Side-chain choices in a minibinder against a DUF664 protein

The target is a DUF664 domain-containing protein from Chloroflexota, and the sequence used here may be just one domain of it.

Target sequence: MHKLDIVTLVSYTFWADMRVLNACEKVSPEDFVRAASPDPGWHSLRGTLVHALDTAYGWRTALQELEDTGVINESNFADATSLKRRWEDERNAWMEYVTKLTDDDLNAIWWSQGESKRTRWQTIMHVVNDLTHHRSEAAAILTGYGQSPGELDFDQYIVDVMPRQEQ

The binder is a helical minibinder of 77 residues.

Starting sequence: SLIQKFRELGKTIVKKYNNIEDKYDAFLKFVDEGDKDDDFIKFLKTFDRDSFVMRIIKVYNEVKKEEKENGGDEDDN

A model of the two together, with the target as the first chain:
């Protein structure tokens, strides 16, 4: 696994998340917190995104061997703008973390118990995949509220963000 | 705090079970047998498998660090 590929995937993932959070800012405060129908398992649009954020935070702090003192709670976020600000902090922390890794760091086993082993890149890919699932849940709720986030695919990220001279 | 209560439960689980799936089964049993109106049980029910795995890894690492610092016996299974 190569560092630049992992950095690109993490950068893409948070780019897509920011598009979802921008759409959340256009939803009424009531729709942001009300019970979703169908419920993807996290009760509401806010609950879905807070779960995704908490999971991303938890995996990053585990990879960095940082102490954490709690779960990111849905009640900490009165509105979509406050959640977006916290999400931006998490994006910045993830980007700082992955840009300092080497290829060797990514391919190293960072956690093991018995025969169960995980490399850093496997754990990072799990987070990228997990965020994709929860982002899709949120996008479906948003579409039902008339606030679709639009294109979220990696191909759109290539077009919009990556330099053309590198293509 | 509720997260500290989880850490104490997690220490018991990581010391007793040798793999992630057995740990998760023990966690689910504890939640299922608990009082559904208890605040700690309600808190634990917010954990999906991914939330549990991520947090139990942190507990495992903490236990291994404490065992090294205290010179404790280490059963790696």
């Amino acid at each position: 696994m190569h560092k630049l590929d992992i950095v690109t995937l993490v950068s893409y993932t948070f780019w897509a998340d920011m598009r979802v959070l921008n759409a959340c800012e256009k939803v009424s405060p009531e729709d942001f917190v009300r019970a979703a129908s169908p419920d993807p398992g996290w009760h509401s649009l806010r609950g879905t995104l807070v779960h995704a954020l908490d999971t991303a935070y938890g995996w990053r702090t585990a990879l960095q061997e940082l102490e954490d003192t709690g779960v990111i709670n849905e009640s900490n976020f009165a509105d979509a703008t406050s959640l977006k600000r916290r999400w931006e902090d998490e994006r910045n922390a993830w980007m700082e973390y992955v840009t300092k890794l080497t290829d060797d760091d990514l391919n190293a086993i960072w956690w093991s118990q018995g025969e169960s082993k995980r490399t850093r890149w496997q754990t990072i890919m799990h987070v990228v995949n997990d965020l994709t699932h929860h982002r899709s849940e949120a996008a479906a709720i948003l579409t039902g509220y008339g606030q679709s986030p639009g294109e979220l695919d990696f191909d759109q990220y290539i077009v919009d963000v990556m330099p053309r001279q590198e293509q | 705090s509720l997260i500290q209560k989880f850490r104490e439960l997690g220490k018991t689980i990581v010391k007793k079970y040798n793999n992630i799936e057995d740990k998760y089964d023990a966690f689910l049993k504890f939640v299922d047998e608990g009082d559904k109106d208890d605040d700690f049980i309600k808190f634990l029910k917010t954990f999906d498998r991914d939330s549990f795995v991520m947090r139990i890894i942190k507990v495992y690492n903490e236990v291994k660090k404490e065992e090294k610092e205290n010179g404790g016996d280490e059963d790696d299974n």

The site on the target combines helical residues (Asp54, Gly58, Trp59, His126), strand residues (Trp110, Trp111, Gln113) and a loop that includes Asp68, Gly70 and Val71. The binder meets it mainly through its fourth helix. All structures and outcomes here are computed rather than measured, with each substitution judged from a predicted complex. Every trial alters the parent sequence, meaning the best design so far, and is compared with it.

Trial 1. What does F43N+M54V do, in the binder's third and fourth helices?

Result: Predicted binding is unchanged, and the parent sequence stays. Asn43 gives up the contact Phe43 makes with the target's Val71, while the smaller Val54 still rests on the target's Gly58 and Trp59. The Phe43 contact appears dispensable.

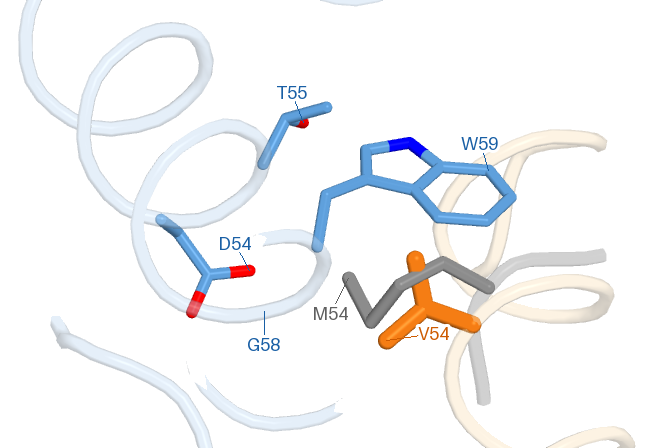
M54V is shown with the old side chain in gray, the new one in orange, and target residues Asp54, Thr55, Gly58 and Trp59 in blue. Throughout, dashed lines are the polar contacts of just the one model drawn; the text follows the consensus of the predictions, so the two can differ.

Trial 2. How does the binder fare with F43M+R55F?

Result: Predicted affinity is lower. In the fourth helix, Arg55 forms a salt bridge with the target's Asp54, which an uncharged ring cannot do, and neither new side chain keeps a steady hold on the target. Since trial 1 tolerates losing Phe43, the missing arginine is the likelier cause.

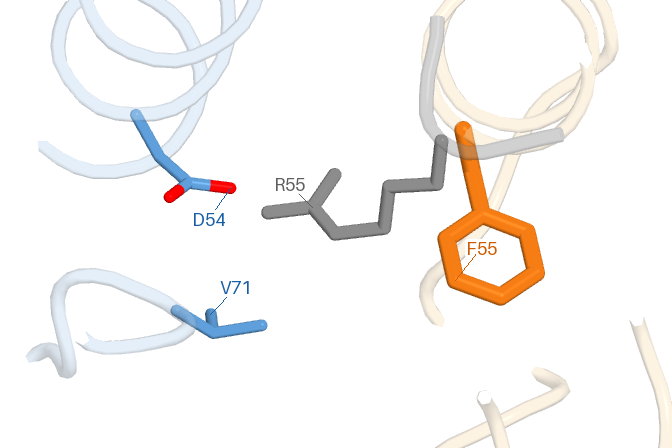
R55F is shown beside target residues Asp54 and Val71.

Trial 3. What follows from K23R+N61M, in the second and fourth helices?

Result: The modelled interface is about as good as before, so neither substitution is kept. Arg23 hydrogen-bonds to the target's Gln113 just as lysine does. Met61 lies against the target's Glu65 and Trp110, where asparagine only grazes the surface, but the added contact brings no evident gain.

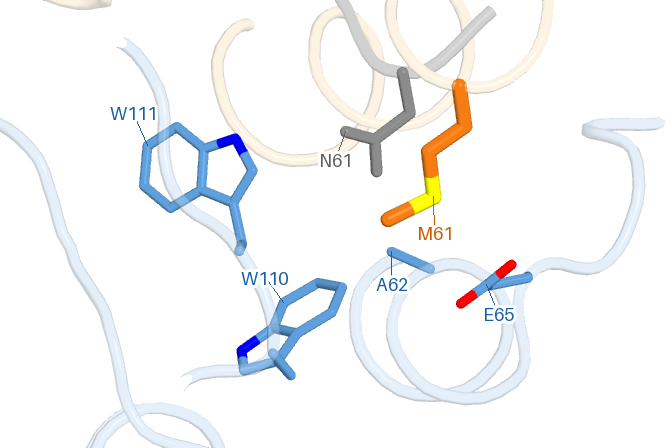
N61M is shown with target residues Ala62, Glu65, Trp110 and Trp111.

Trial 4. What should we expect of D50A+R55E, both in the fourth helix?

Result: The pair is predicted to impair binding. Ala50 cannot make the hydrogen bonds that Asp50 forms with the target's Trp59 and His126. Glu55 loses the salt bridge and puts a negative charge near the target's Asp68. Either change could account for the decline.

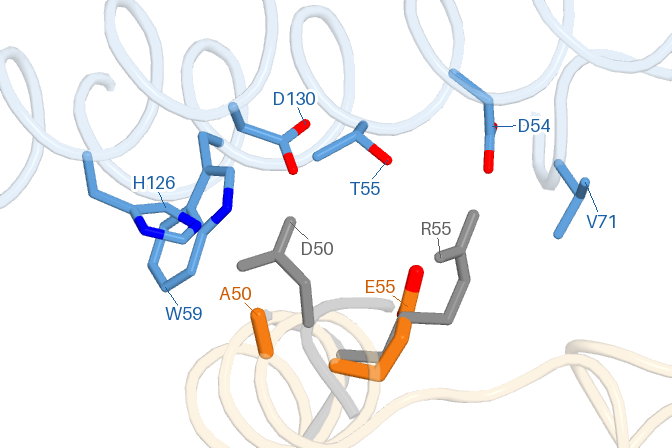
D50A+R55E is shown among target residues Asp54, Trp59, Val71, His126 and Asp130.

Trial 5. Further along that helix, does I57F+K58Q help or hurt?

Result: Predicted binding is reduced. Ile57 touches the target's Trp59, Trp110 and Trp111, whereas Phe57 misses Trp59. Gln58 preserves the lysine's hydrogen bonds but not its salt bridge to the target's Asp68. The effects of shape and charge cannot be separated here.

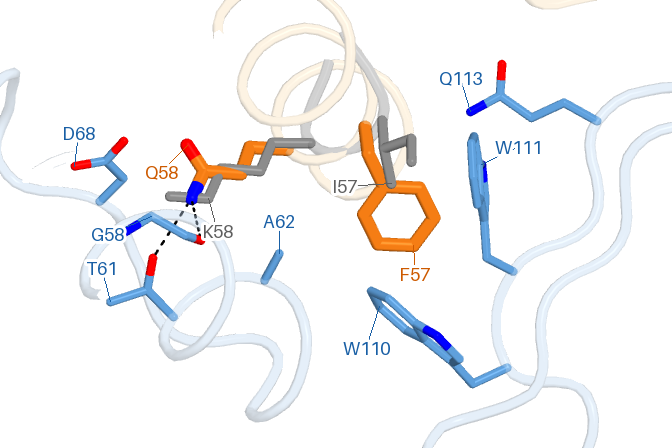
I57F+K58Q is shown with target residues Gly58, Thr61, Asp68, Trp110 and Trp111.

Trial 6. What happens with D50L+N61W?

Result: The modelled interface deteriorates sharply, and the binder can no longer be placed reliably on the target. Leucine cannot supply the hydrogen bonds of Asp50, and tryptophan may be too bulky at position 61, but there are no dependable new contacts to test either idea.

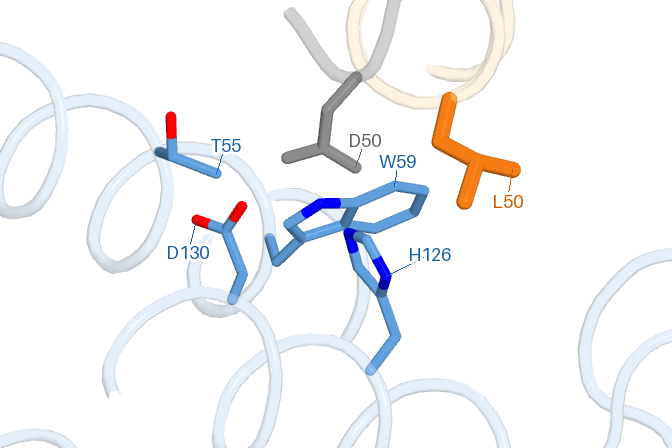
D50L is shown with target residues Thr55, Trp59, His126 and Asp130.

Trial 7. Where does D50N+M54F leave the design?

Result: Predicted affinity is higher, and this becomes the parent sequence. Asn50 keeps the hydrogen bonds to the target's Trp59 and His126 and adds one to its Asp130, where there had been like charges close together. Phe54 takes the methionine's place over the target's Gly58 and Trp59. A flat ring plausibly suits the space above a glycine, though this trial cannot assign the credit.

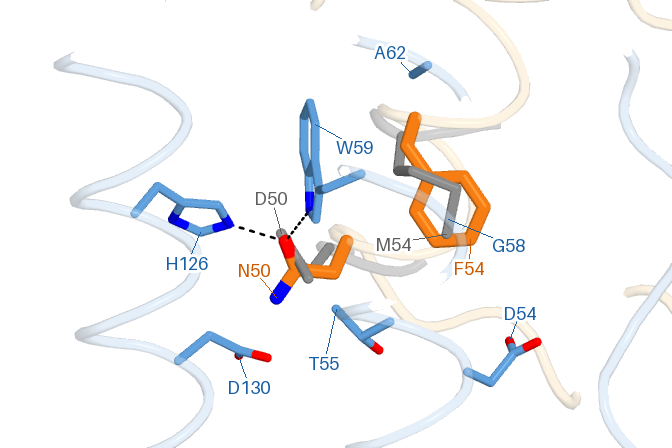
D50N+M54F is shown with target residues Thr55, Gly58, Trp59, His126 and Asp130.

Trial 8. Does V53M+I57L, again in the fourth helix, make a difference?

Result: Predicted binding is essentially unchanged, and the pair is not kept. Met53 reaches the target's Trp111 as well as Trp59, while Leu57 lets go of Trp59 but stays on Trp110 and Trp111. This aromatic patch seems to accept more than one arrangement of hydrophobic side chains.

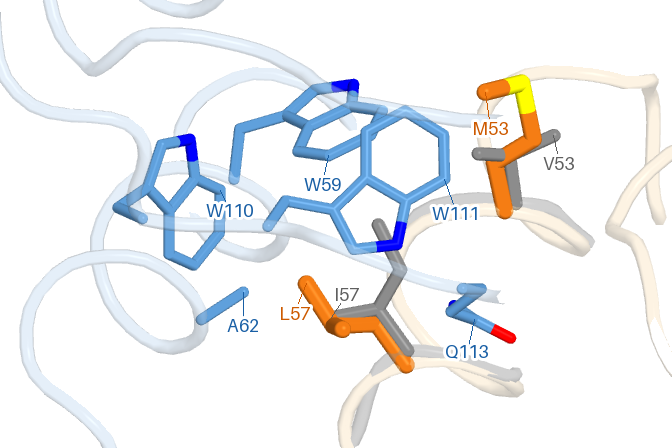
V53M+I57L is shown against target residues Trp59, Trp110 and Trp111.

Trial 9. What about N19Y+Y60S, one in a loop and one in the fourth helix?

Result: Predicted affinity is much lower, with no trustworthy model of the complex. In the parent sequence, Asn19 only brushes the target's Ser116, and Tyr60 leans on its Gln113. These modest contacts do not explain so large a loss.

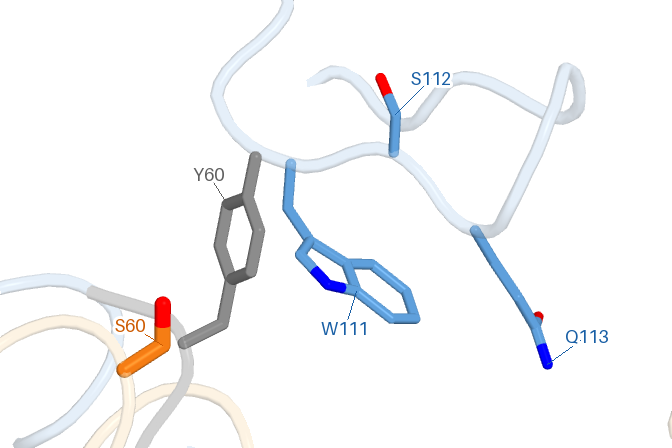
Y60S is shown with target residues Trp111, Ser112 and Gln113.

Trial 10. How does the interface respond to R55Q+I57S?

Result: Predicted binding is greatly reduced, and the binder's position becomes uncertain. In the parent sequence, Arg55 pairs with the target's Asp54 and Asp68, and Ile57 sits among the target's tryptophans. Glutamine lacks the charge and serine the hydrophobic bulk, so two supports probably go at once.

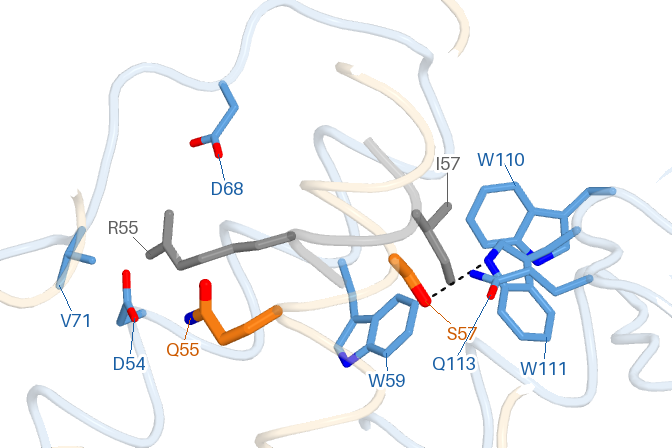
R55Q+I57S is shown with target residues Asp54, Trp59, Asp68, Trp110 and Trp111.

Trial 11. What comes of I3K+N19S, in the first helix and the loop after it?

Result: The modelled interface deteriorates. Ile3 lies against Asp68 and Gly70 of the target's loop, and Lys3 trades that packing for a hydrogen bond to the Asp68 backbone. Ser19 remains as peripheral as asparagine, which points tentatively to position 3.

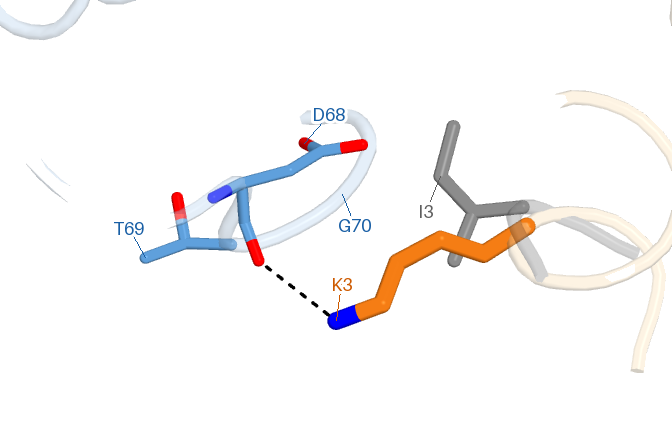
I3K is shown beside target residues Asp68, Thr69 and Gly70.

Trial 12. What is the effect of E21D+N50D, which returns aspartate to position 50?

Result: Predicted binding is improved, and both substitutions enter the parent sequence. Position 21, in the second helix, has no lasting target contact before or after. Asp50 keeps the hydrogen bonds to the target's Trp59 and His126 and now packs against both, yet the bond to its Asp130 gives way to neighbouring like charges. The contacts do not clearly explain the gain, but they caution against crediting trial 7 to the removal of that charge.

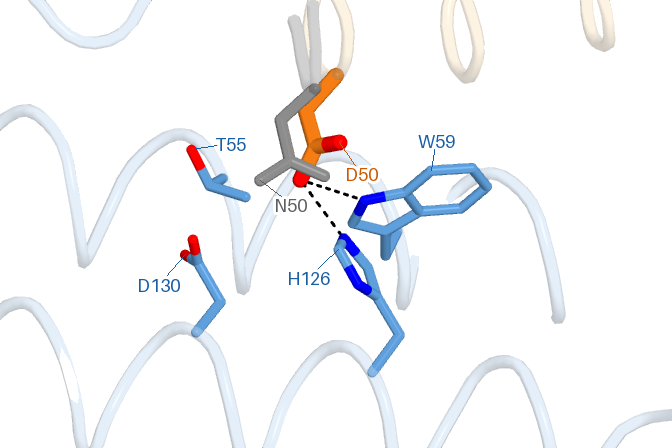
N50D is shown with target residues Thr55, Trp59, His126 and Asp130.

Trial 13. Which way does I3N+D50M move the design?

Result: Predicted affinity is lower. Met50 still touches the target's Trp59 and His126 but makes no hydrogen bonds to them, and Asn3 only skims the loop that isoleucine covers. The binder's salt bridge to the target's Asp68 also shifts from Arg55 to Lys58. With trials 4 and 6, this suggests that position 50 needs hydrogen bonding as well as contact.

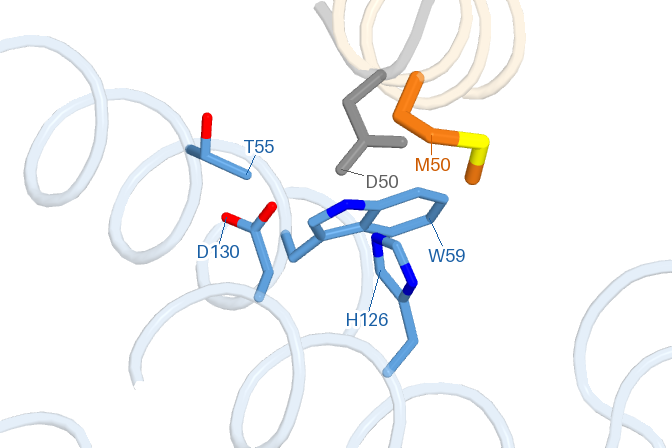
D50M is shown among target residues Thr55, Trp59, His126 and Asp130.

Trial 14. What does Y60K+N61I bring to the fourth helix?

Result: Predicted affinity is about the same, and the parent sequence stands. Lys60 largely loses the tyrosine's contact with the target's Gln113, while Ile61 gains one with its Glu65. Tyr60 therefore seems replaceable, at least in this pairing.

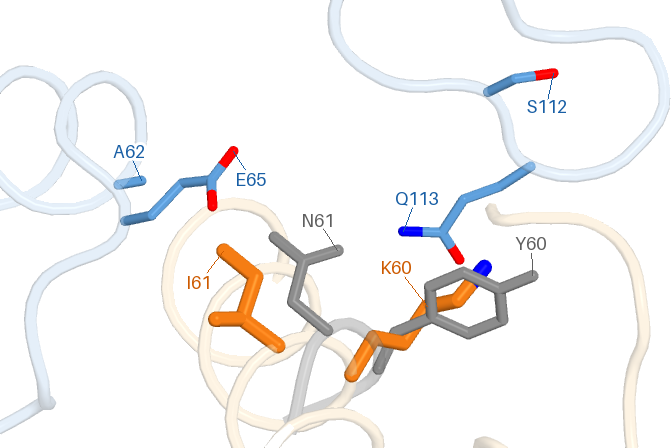
Y60K+N61I is shown with target residues Ala62, Glu65, Ser112 and Gln113.

Trial 15. How does R7I+K23R fare, in the first and second helices?

Result: The pair is predicted to improve binding and is carried forward. Arg23 keeps the hydrogen bond to the target's Gln113 and also lies against it, as the binder's Ile20 moves onto that residue and Tyr60 leaves it. Neither side chain at position 7 steadily contacts the target. Closer packing around Gln113 may help, but K23R brings no gain in trial 3, so it cannot take the credit alone.

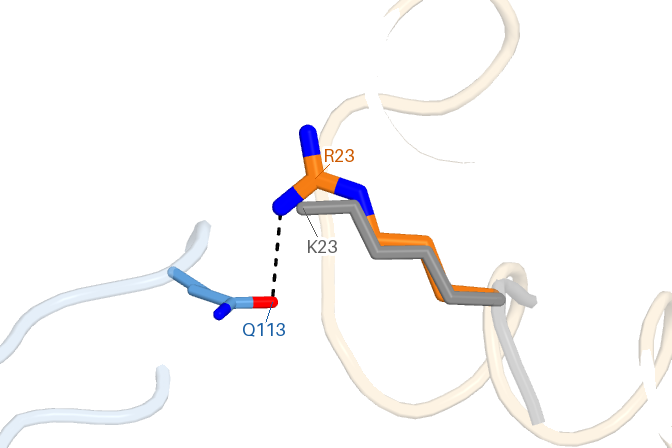
K23R is shown beside target residue Gln113.

Trial 16. What happens to the design with R55Q+K58V?

Result: Predicted affinity is far lower, and no bound arrangement emerges with confidence. The substitutions remove the arginine that pairs with the target's Asp54 and Asp68, and the lysine that hydrogen-bonds to its Thr61. Losing both positive charges opposite an acidic surface is a likely cause.

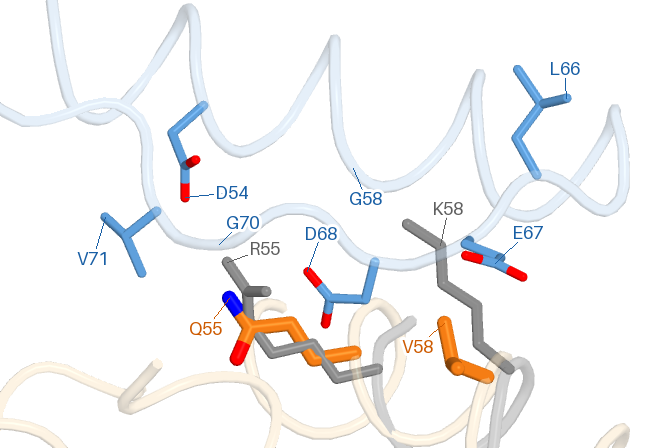
R55Q+K58V is laid onto the parent's pose, with target residues Asp54, Gly58, Glu67, Asp68 and Val71.

Trial 17. What do the glutamines of I3Q+I57Q do?

Result: The modelled interface deteriorates markedly. Gln3 hydrogen-bonds to the target's Asp68 and still touches its Gly70. Gln57 bonds to the target's Trp111 and Gln113 but leaves Trp59 and Trp110. The new hydrogen bonds apparently fail to repay the lost hydrophobic packing, perhaps because polar groups must shed water to form them.

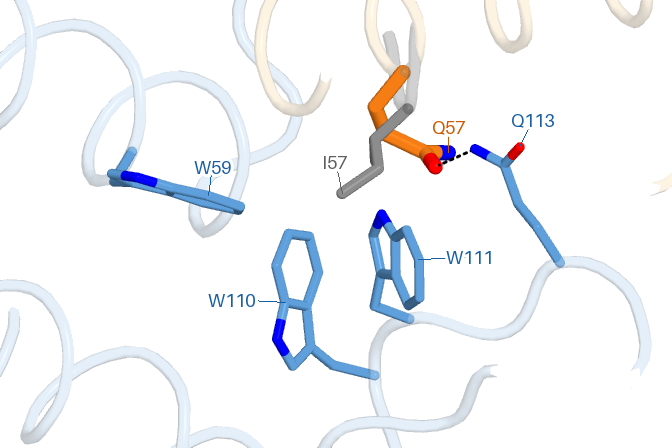
I57Q is shown with target residues Trp59, Trp110, Trp111 and Gln113.

Trial 18. What should we expect from I3K+F54M?

Result: Predicted binding is strongly reduced, so the parent sequence stays. Lys3 again loses the isoleucine's packing, despite gaining a salt bridge to the target's Glu67. Met54 still covers the target's Gly58 and Trp59, while the binder's Asn18 and Ile20 shift to neighbouring target residues. The drop exceeds that with I3K in trial 11, which hints that the Phe54 ring matters, although the backgrounds differ.

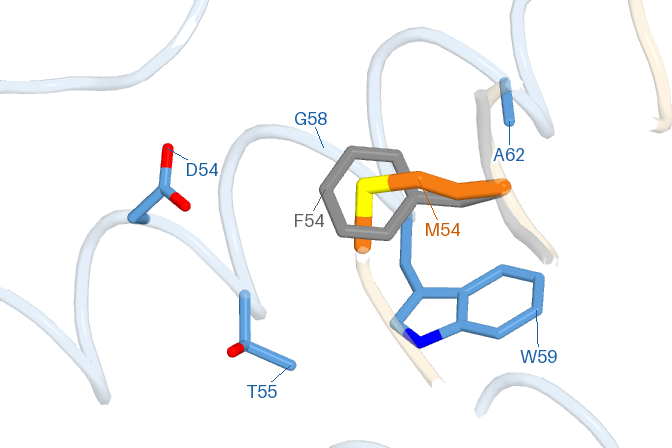
F54M is shown with target residues Asp54, Thr55, Gly58, Trp59 and Ala62.

The best design overall is the one from trial 15. It differs from the start by R7I+E21D+K23R+M54F, its complex is modelled with confidence, and its predicted affinity is far higher.

Final sequence: SLIQKFIELGKTIVKKYNNIDDRYDAFLKFVDEGDKDDDFIKFLKTFDRDSFVFRIIKVYNEVKKEEKENGGDEDDN

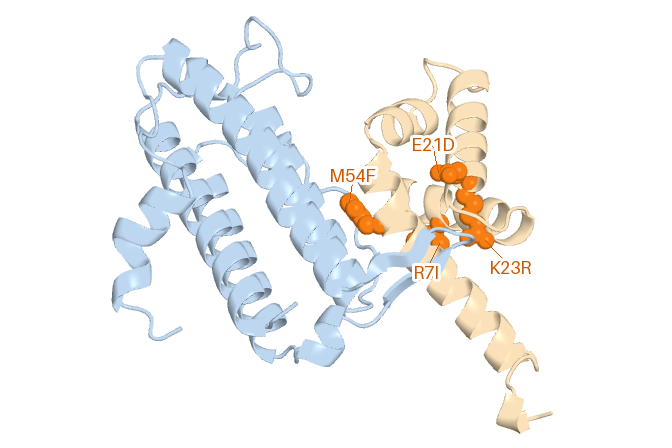
The whole final complex is shown with the target in pale blue, the binder in pale orange, and the side chains that differ from the start as orange spheres.

What, then, does this target want from a binder? Because the substitutions come in pairs, each preference is an inference. The predictions favor an interface carried by the fourth helix, with hydrophobic side chains at binder positions 53, 54 and 57 covering the target's Gly58 and tryptophans. Phenylalanine looks best at 54, and isoleucine suits 57, with leucine tolerated alongside Met53. They favor aspartate or asparagine at 50, hydrogen-bonded to the target's Trp59 and His126, and positive side chains at 55 and 58 facing its Asp54 and Asp68.

Around this core, the predictions favor Ile3 against the target's loop and accept arginine or lysine at 23 beside its Gln113, while binder positions 43, 60 and 61 allow some variation. They disfavor a nonpolar residue at 50, polar residues at 3 or 57, loss of positive charge at 55 and 58, and the pair N19Y+Y60S.